Client: A phenylalanine on a helix sits at the heart of my site on the YdaS family helix-turn-helix protein from Sutterella wadsworthensis.

The target is: MTEKSSNAVQRAVEKLGSQKALAKVCTPEVSRQAVAFWKKLGYVPARHVPAVNLATGIPRSELNPLFK

My starting antibody Fv is: VH: EVQLVESGPALVKPTQTLTLTCSFSGFSLSTSVELDSWIRQPPGKALEWLALIFEVDGKDYITYSSSLKTRLTISKDTSKSQVVLTMTNMDPVDTATYYCARLEPEPGSGTFKKSLWGRGTLVTVSS VL: QPVLTQPPSASGTPGQRVTISCSGSSSIFRYKVISWYQQVPGTAPKLLIYGNNKRPSGVPDRFSGSKSATSASLAISGLQSEDEADYYCAALDDDSNAVLVFGGGTKLTVL

Computed backbone of the complex, before any changes:
Amino acid sequence: MTEKSSNAVQRAVEKLGSQKALAKVCTPEVSRQAVAFWKKLGYVPARHVPAVNLATGIPRSELNPLFK
Amino acid sequence: EVQLVESGPALVKPTQTLTLTCSFSGFSLSTSVELDSWIRQPPGKALEWLALIFEVDGKDYITYSSSLKTRLTISKDTSKSQVVLTMTNMDPVDTATYYCARLEPEPGSGTFKKSLWGRGTLVTVSS
Amino acid sequence: QPVLTQPPSASGTPGQRVTISCSGSSSIFRYKVISWYQQVPGTAPKLLIYGNNKRPSGVPDRFSGSKSATSASLAISGLQSEDEADYYCAALDDDSNAVLVFGGGTKLTVL
């Protein structure tokens, strides 16, 4: 069984169902490659944190350390 | 320690396609966490990023410089420990030293804590 | 699309403190994490500062970085002749695409 909570971006993708779904939450919409890159680095860029927080309920500080 | 070496032609004629290979050697530190990139530098000018390739969940993802996207292809050959860049329709303005680099992210921070570069290879585009 | 702007040159004498600036549009730049690279002539770039102000292992503490909403600075204290090099700031354009951006570079001359 895969650990669900090691990466906040991965948890956001799981909550929304796909990388494409996460990309569409952002305004303006980001590319699927950008979401994959965020998963690789383990954070959501600060500009997109409010939208991802609203859509997923994941705390802002977990999405990006700048929101501590 | 991992070493990167760029290889390919030193001279290319206008309109030709350039193929560059980045070879990785040394004892392995490699994991799925790194990203691989190509960067170029025209003589006496600034660094210009070209392409990035990385793996997430067993799938490769690729990004290109927006101005050069239609001319670039990056790929990996894991059986040979190589990353390959192809650039079509070469022009004298593409004369540059081409570098490959391997980047290690700092988790959760939007930055790379480690950056390994090859020594670069000069490609001259001339008739 | 962000452009990272650096002065084309800087100079100082041995022992002095020199700063090199890096700026961009304030609406995007405030969220950027800045790295600095040193390139000694004829060599590949070397990572000098990452995460705005962190030093990789082996980089002397006389090199330091700082960042505000509109600019970033590389400071070199106790300037030495071997510090004569080109310095580049870099950032990720990770908001909509996954791209790496370099500044135009600053040639540091040690007089």

Consultant: That is Phe37, surrounded by binder side chains including VH Phe54 and VL Leu92. Numbering is sequential along each chain, and residues without a VH or VL label are the target's. All structures and outcomes here are computed, with no experiment to confirm them.

Client: What happens with VH aspartate 57 to lysine, VH glycine 110 to tryptophan and VL asparagine 97 to phenylalanine?

Consultant: This mutant badly underperforms the start in silico. It cannot be placed reliably, so its contacts are unknown. VH Asp57 forms a salt bridge with Lys39, which a lysine would plausibly repel, but no swap is isolated.

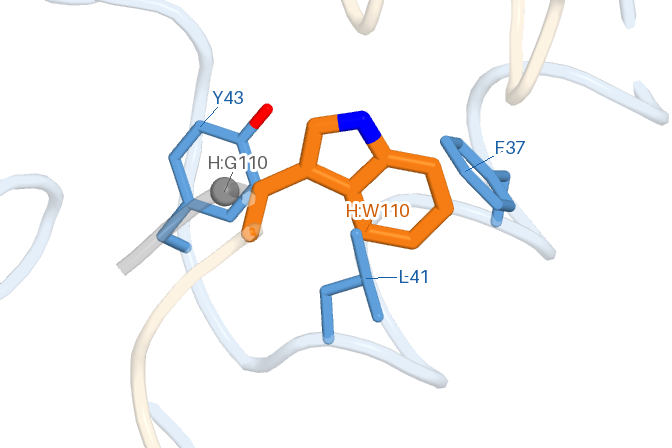
VH glycine 110 to tryptophan, overlaid on the earlier pose, with the old side chain gray, the new orange, and target Phe37, Leu41 and Tyr43 blue. The close-ups each come from a single predicted structure, whose polar contacts are dashed; some don't hold up in repeat predictions, and the text doesn't count them.

Client: And, all in VH, phenylalanine 54 to leucine, aspartate 57 to methionine and glycine 110 to valine?

Consultant: Binding is far less likely, by the model, so the start stays. VH Val110 reaches Tyr43, but the Lys39 salt bridge disappears, and the smaller VH Leu54 keeps Phe37 while losing Ala36 and Lys40.

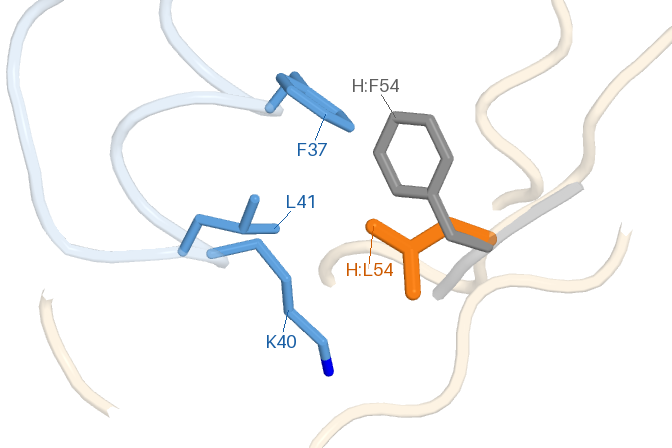
VH phenylalanine 54 to leucine near Phe37, Lys40 and Leu41, with the old binder overlaid on the new pose.

Client: What about VH glycine 108 to tryptophan alone?

Consultant: It outperforms the start in silico and becomes the best design so far. This CDR-H3 position keeps its backbone hydrogen bond to Leu41, while the new ring lies against Gly42, Tyr43 and the stretch from Glu62 to Pro65. Covering surface that glycine leaves bare probably explains the gain.

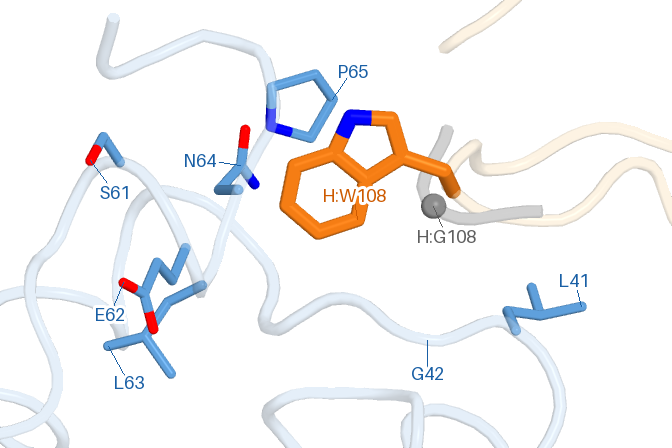
VH glycine 108 to tryptophan beside Leu41, Gly42 and Ser61 through Pro65.

Client: Building on that, VH valine 56 to aspartate?

Consultant: The mutant underperforms in silico and is dropped. This CDR-H2 aspartate gains a salt bridge to Lys39 and a hydrogen bond to Gln19, but gives up valine's packing against Ala36 and Lys40. VL Ser96 also loses its backbone bonds to Ser31. Those losses may outweigh the charge pairing.

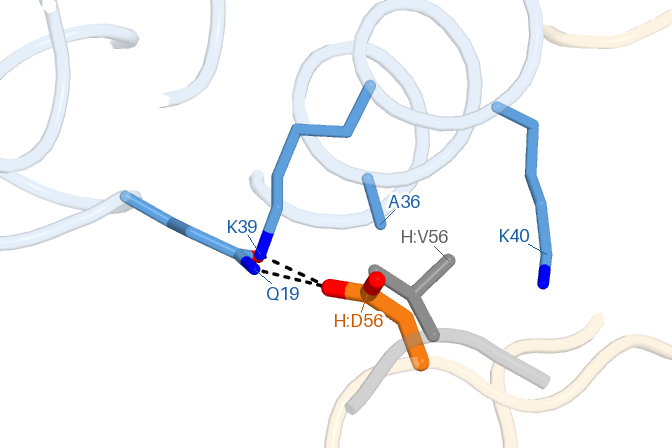
VH valine 56 to aspartate among Gln19, Ala36, Lys39 and Lys40.

Client: How about VH phenylalanine 54 to glycine with VH proline 105 to tyrosine?

Consultant: It is about as likely to bind, by the model, and neither swap is kept. VH Gly54 has no lasting contact where the ring met Ala36, Phe37 and Lys40. VH Tyr105 adds Tyr43 packing and a hydrogen bond to the Leu41 backbone, while VH Val56 and VH Tyr61 pick up Phe37, perhaps compensating.

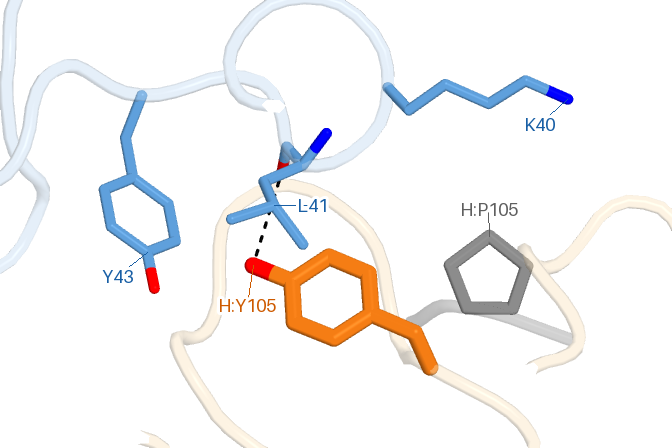
VH proline 105 to tyrosine near Lys40, Leu41 and Tyr43.

Client: And, in VH, phenylalanine 54 to tyrosine, proline 105 to leucine and tryptophan 108 to glycine?

Consultant: In silico, it underperforms by a wide margin. VH Gly108 retains the Leu41 backbone bond but none of the ring's packing, a likely cost. VH Tyr54 also loses Ala36, and VH Leu105 only grazes Leu41.

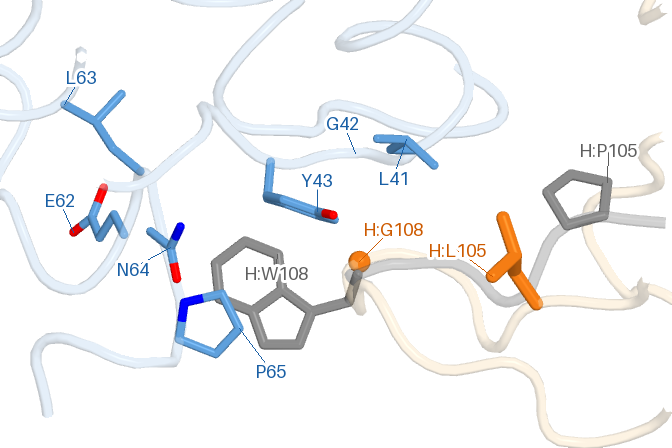
VH tryptophan 108 to glycine and proline 105 to leucine, with Leu41, Tyr43 and Pro65.

Client: What of VH proline 105 to serine, VL leucine 92 to isoleucine and VL asparagine 97 to aspartate?

Consultant: The model makes it much less likely to bind. VH Ser105 lets go of Leu41, and CDR-H1 loses backbone bonds to Lys40. The VL swaps preserve their contacts with Phe37 and Ser31, so the size of the drop is only partly explained.

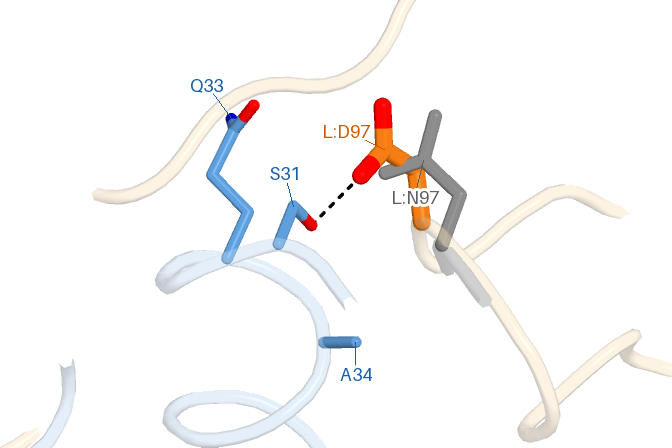
VL asparagine 97 to aspartate beside Ser31, Gln33 and Ala34.

Client: VH glycine 110 to leucine with VL alanine 98 to valine?

Consultant: This pair outperforms the best design so far in silico, and both carry forward. Where glycine only brushes Tyr43, VH Leu110 nestles against Tyr43, Pro65 and Leu66, a hydrophobic patch suited to leucine. VL Val98 stays on Phe37. The added packing may be responsible, though neither swap is tested alone.

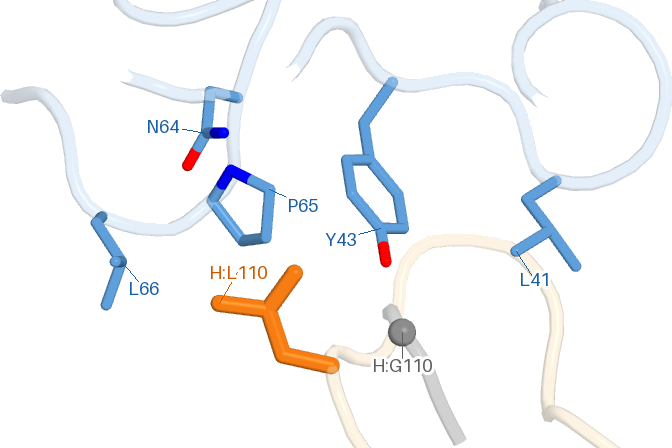
VH glycine 110 to leucine with Tyr43, Pro65 and Leu66.

Client: How about VH leucine 35 to methionine, VH valine 56 to phenylalanine and VL serine 96 to alanine?

Consultant: That mutant underperforms heavily in silico. VH Met35 still meets Phe37, but VH Phe56 trades Ala36 for Lys39, and neighbouring VH Asp57 loses its salt bridge, possibly through crowding. Lacking a hydroxyl, VL Ala96 also drops the hydrogen bond to the Glu29 backbone.

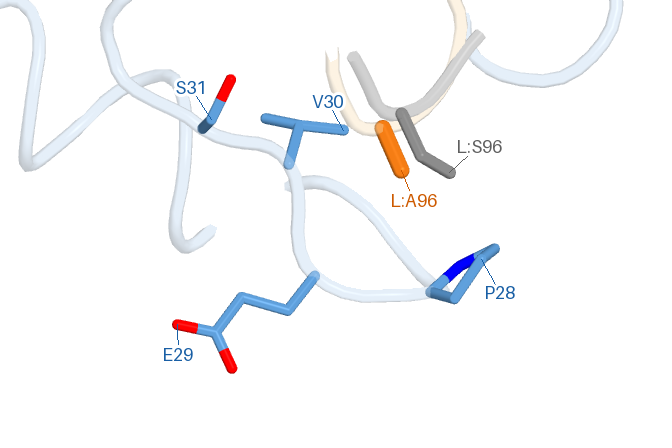
VL serine 96 to alanine beside Pro28 through Ser31.

Client: And VH valine 56 to aspartate, VL aspartate 94 to isoleucine and VL asparagine 97 to threonine?

Consultant: It is more likely to bind, by the model, and becomes the best design so far. In CDR-L3, VL Ile94 extends the packing from Phe37 and Trp38 to Tyr43 and Pro45, a largely nonpolar surface. VL Thr97 keeps the Ser31 hydrogen bond. VH Asp56 pairs with Lys39, this time retaining Ala36 and Lys40, and VH Glu55 gains a Lys40 salt bridge. Since the VH swap underperforms alone in an earlier background, it either depends on context or is carried by its companions.

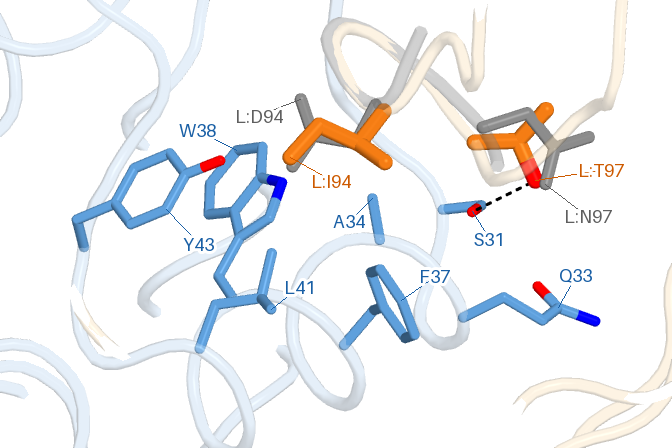
VL aspartate 94 to isoleucine and asparagine 97 to threonine, with Ser31, Phe37, Trp38 and Tyr43.

Client: What about VH phenylalanine 54 to proline with VL threonine 97 to leucine?

Consultant: By the model, binding becomes far less likely. No dependable structure emerges. Proline removes the ring that meets Gln33, Ala36 and Phe37 and may distort CDR-H2, while leucine lacks a hydroxyl to offer Ser31.

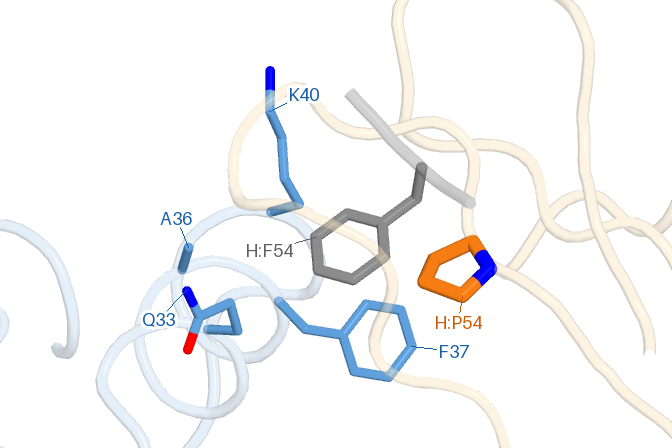
VH phenylalanine 54 to proline near Gln33, Ala36, Phe37 and Lys40.

Client: In VL, aspartate 95 to glutamine and serine 96 to tryptophan?

Consultant: The mutant roughly ties in silico and is not adopted. VL Gln95 adds a hydrogen bond to Arg47. VL Trp96 keeps the Ser31 backbone bonds and spreads over Thr27, Pro28, Val30, Arg47 and His48. The contacts don't explain why this brings no gain.

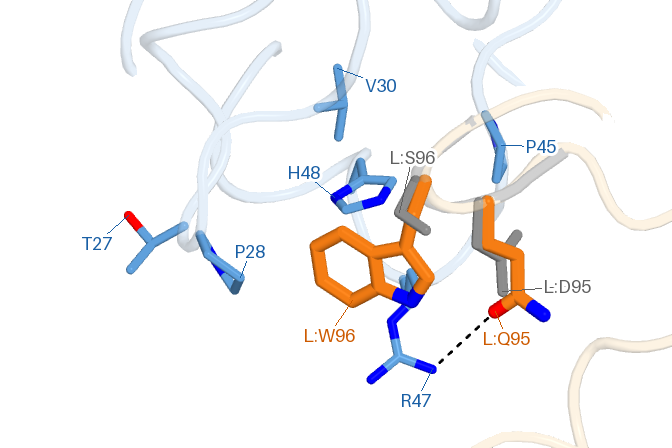
VL serine 96 to tryptophan and aspartate 95 to glutamine, with Pro28, Val30, Arg47 and His48.

Client: VH valine 33 to glutamate, VH tryptophan 108 to leucine and VL aspartate 95 to phenylalanine?

Consultant: Together they underperform severely in silico. VH Glu33 loses valine's packing against Phe37 and Lys40, and VL Phe95 shifts from Arg47 to Pro45. VH Leu108 loses both the Leu41 bond and the ring's broad contact, suggesting that hydrophobicity alone is insufficient there.

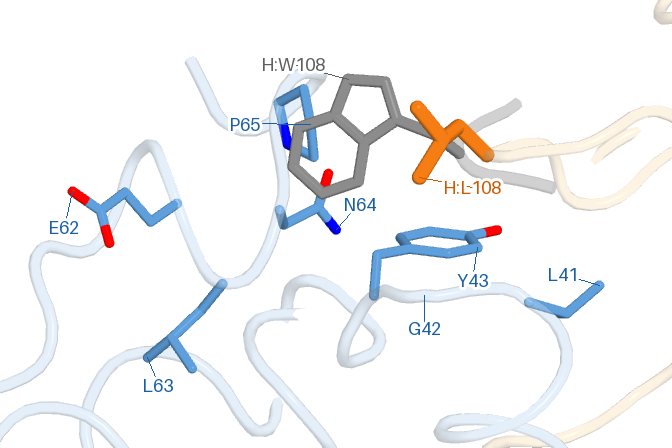
VH tryptophan 108 to leucine near Leu41, Tyr43 and Glu62 through Pro65.

Client: And VH phenylalanine 54 to tyrosine with VH tryptophan 108 to asparagine?

Consultant: This one is less likely to bind, by the model. VH Tyr54 keeps Ala36 and Phe37 and hydrogen-bonds to the Gln33 backbone. However, the small, polar VH Asn108 merely skims Tyr43, and losing the tryptophan's contacts probably matters more.

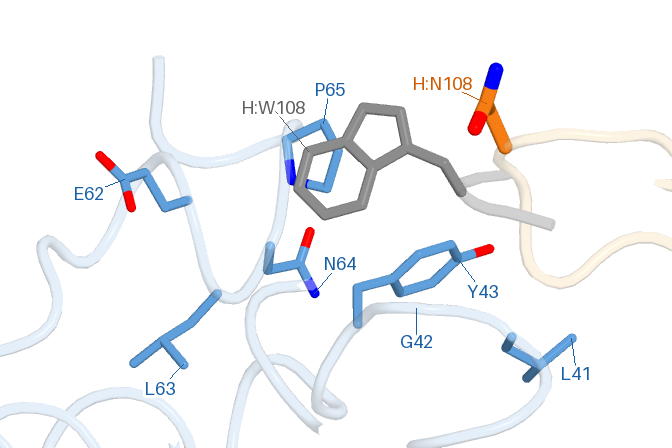
VH tryptophan 108 to asparagine with Leu41, Tyr43 and Glu62 through Pro65.

Client: What of VH aspartate 56 to phenylalanine, VH tryptophan 108 to glycine and VL serine 96 to leucine?

Consultant: It underperforms the best design so far in silico. VH Gly108 keeps only the Leu41 backbone bond, and CDR-H2 loses its salt bridges to Lys39 and Lys40. Packing by VH Phe56 against Lys4, Lys39 and Lys40, and by VL Leu96 against Pro28, apparently cannot compensate.

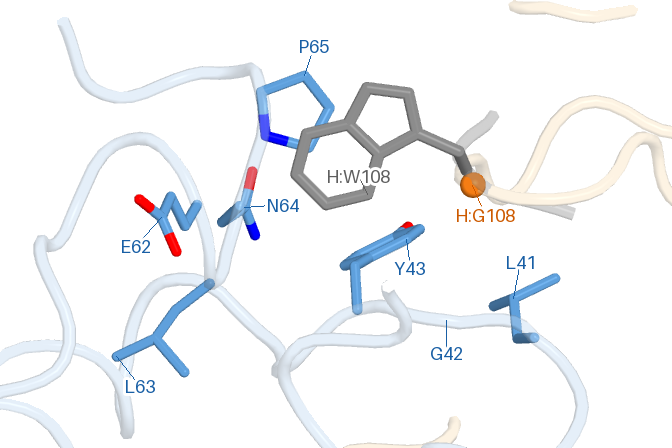
VH tryptophan 108 to glycine beside Leu41, Tyr43 and Glu62 through Pro65.

Client: Which design is best overall?

Consultant: The one with Asp56, Trp108 and Leu110 in VH, and Ile94, Thr97 and Val98 in VL. By the model, it is far more likely to bind than the start, and its interface is confidently predicted.

Its sequence is: VH: EVQLVESGPALVKPTQTLTLTCSFSGFSLSTSVELDSWIRQPPGKALEWLALIFEDDGKDYITYSSSLKTRLTISKDTSKSQVVLTMTNMDPVDTATYYCARLEPEPWSLTFKKSLWGRGTLVTVSS VL: QPVLTQPPSASGTPGQRVTISCSGSSSIFRYKVISWYQQVPGTAPKLLIYGNNKRPSGVPDRFSGSKSATSASLAISGLQSEDEADYYCAALDIDSTVVLVFGGGTKLTVL

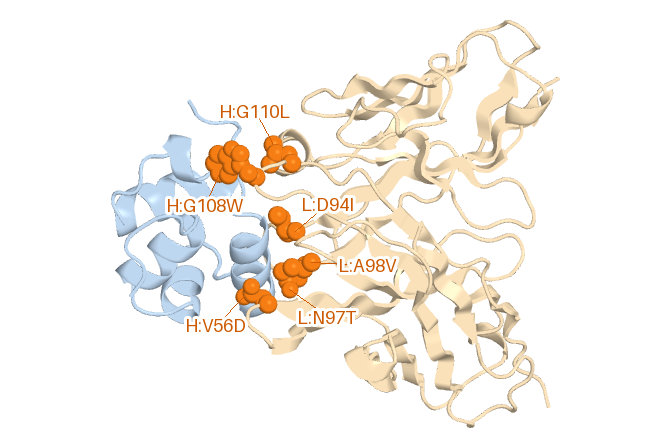
The final complex, with the target pale blue, the binder pale orange and side chains differing from the start as orange spheres.

Client: So what does this target want from a binder?

Consultant: The predictions favor broad hydrophobic cover around Phe37, Tyr43 and Pro65. Tryptophan at VH 108 has the clearest support, as the only isolated gain. Leucine at VH 110, isoleucine at VL 94 and valine at VL 98 are favored within combinations. Phenylalanine at VH 54 suits Phe37, though other contacts may substitute for it.

At the polar edges, the predictions favor acidic residues at VH 55 to 57 facing Lys39 and Lys40, provided nearby packing survives, and a small, neutral hydrogen-bonding residue at VL 97 for Ser31. They argue against shrinking VH Trp108 and, less certainly because those swaps come in groups, against removing VH Asp57 or placing phenylalanine at VH 56.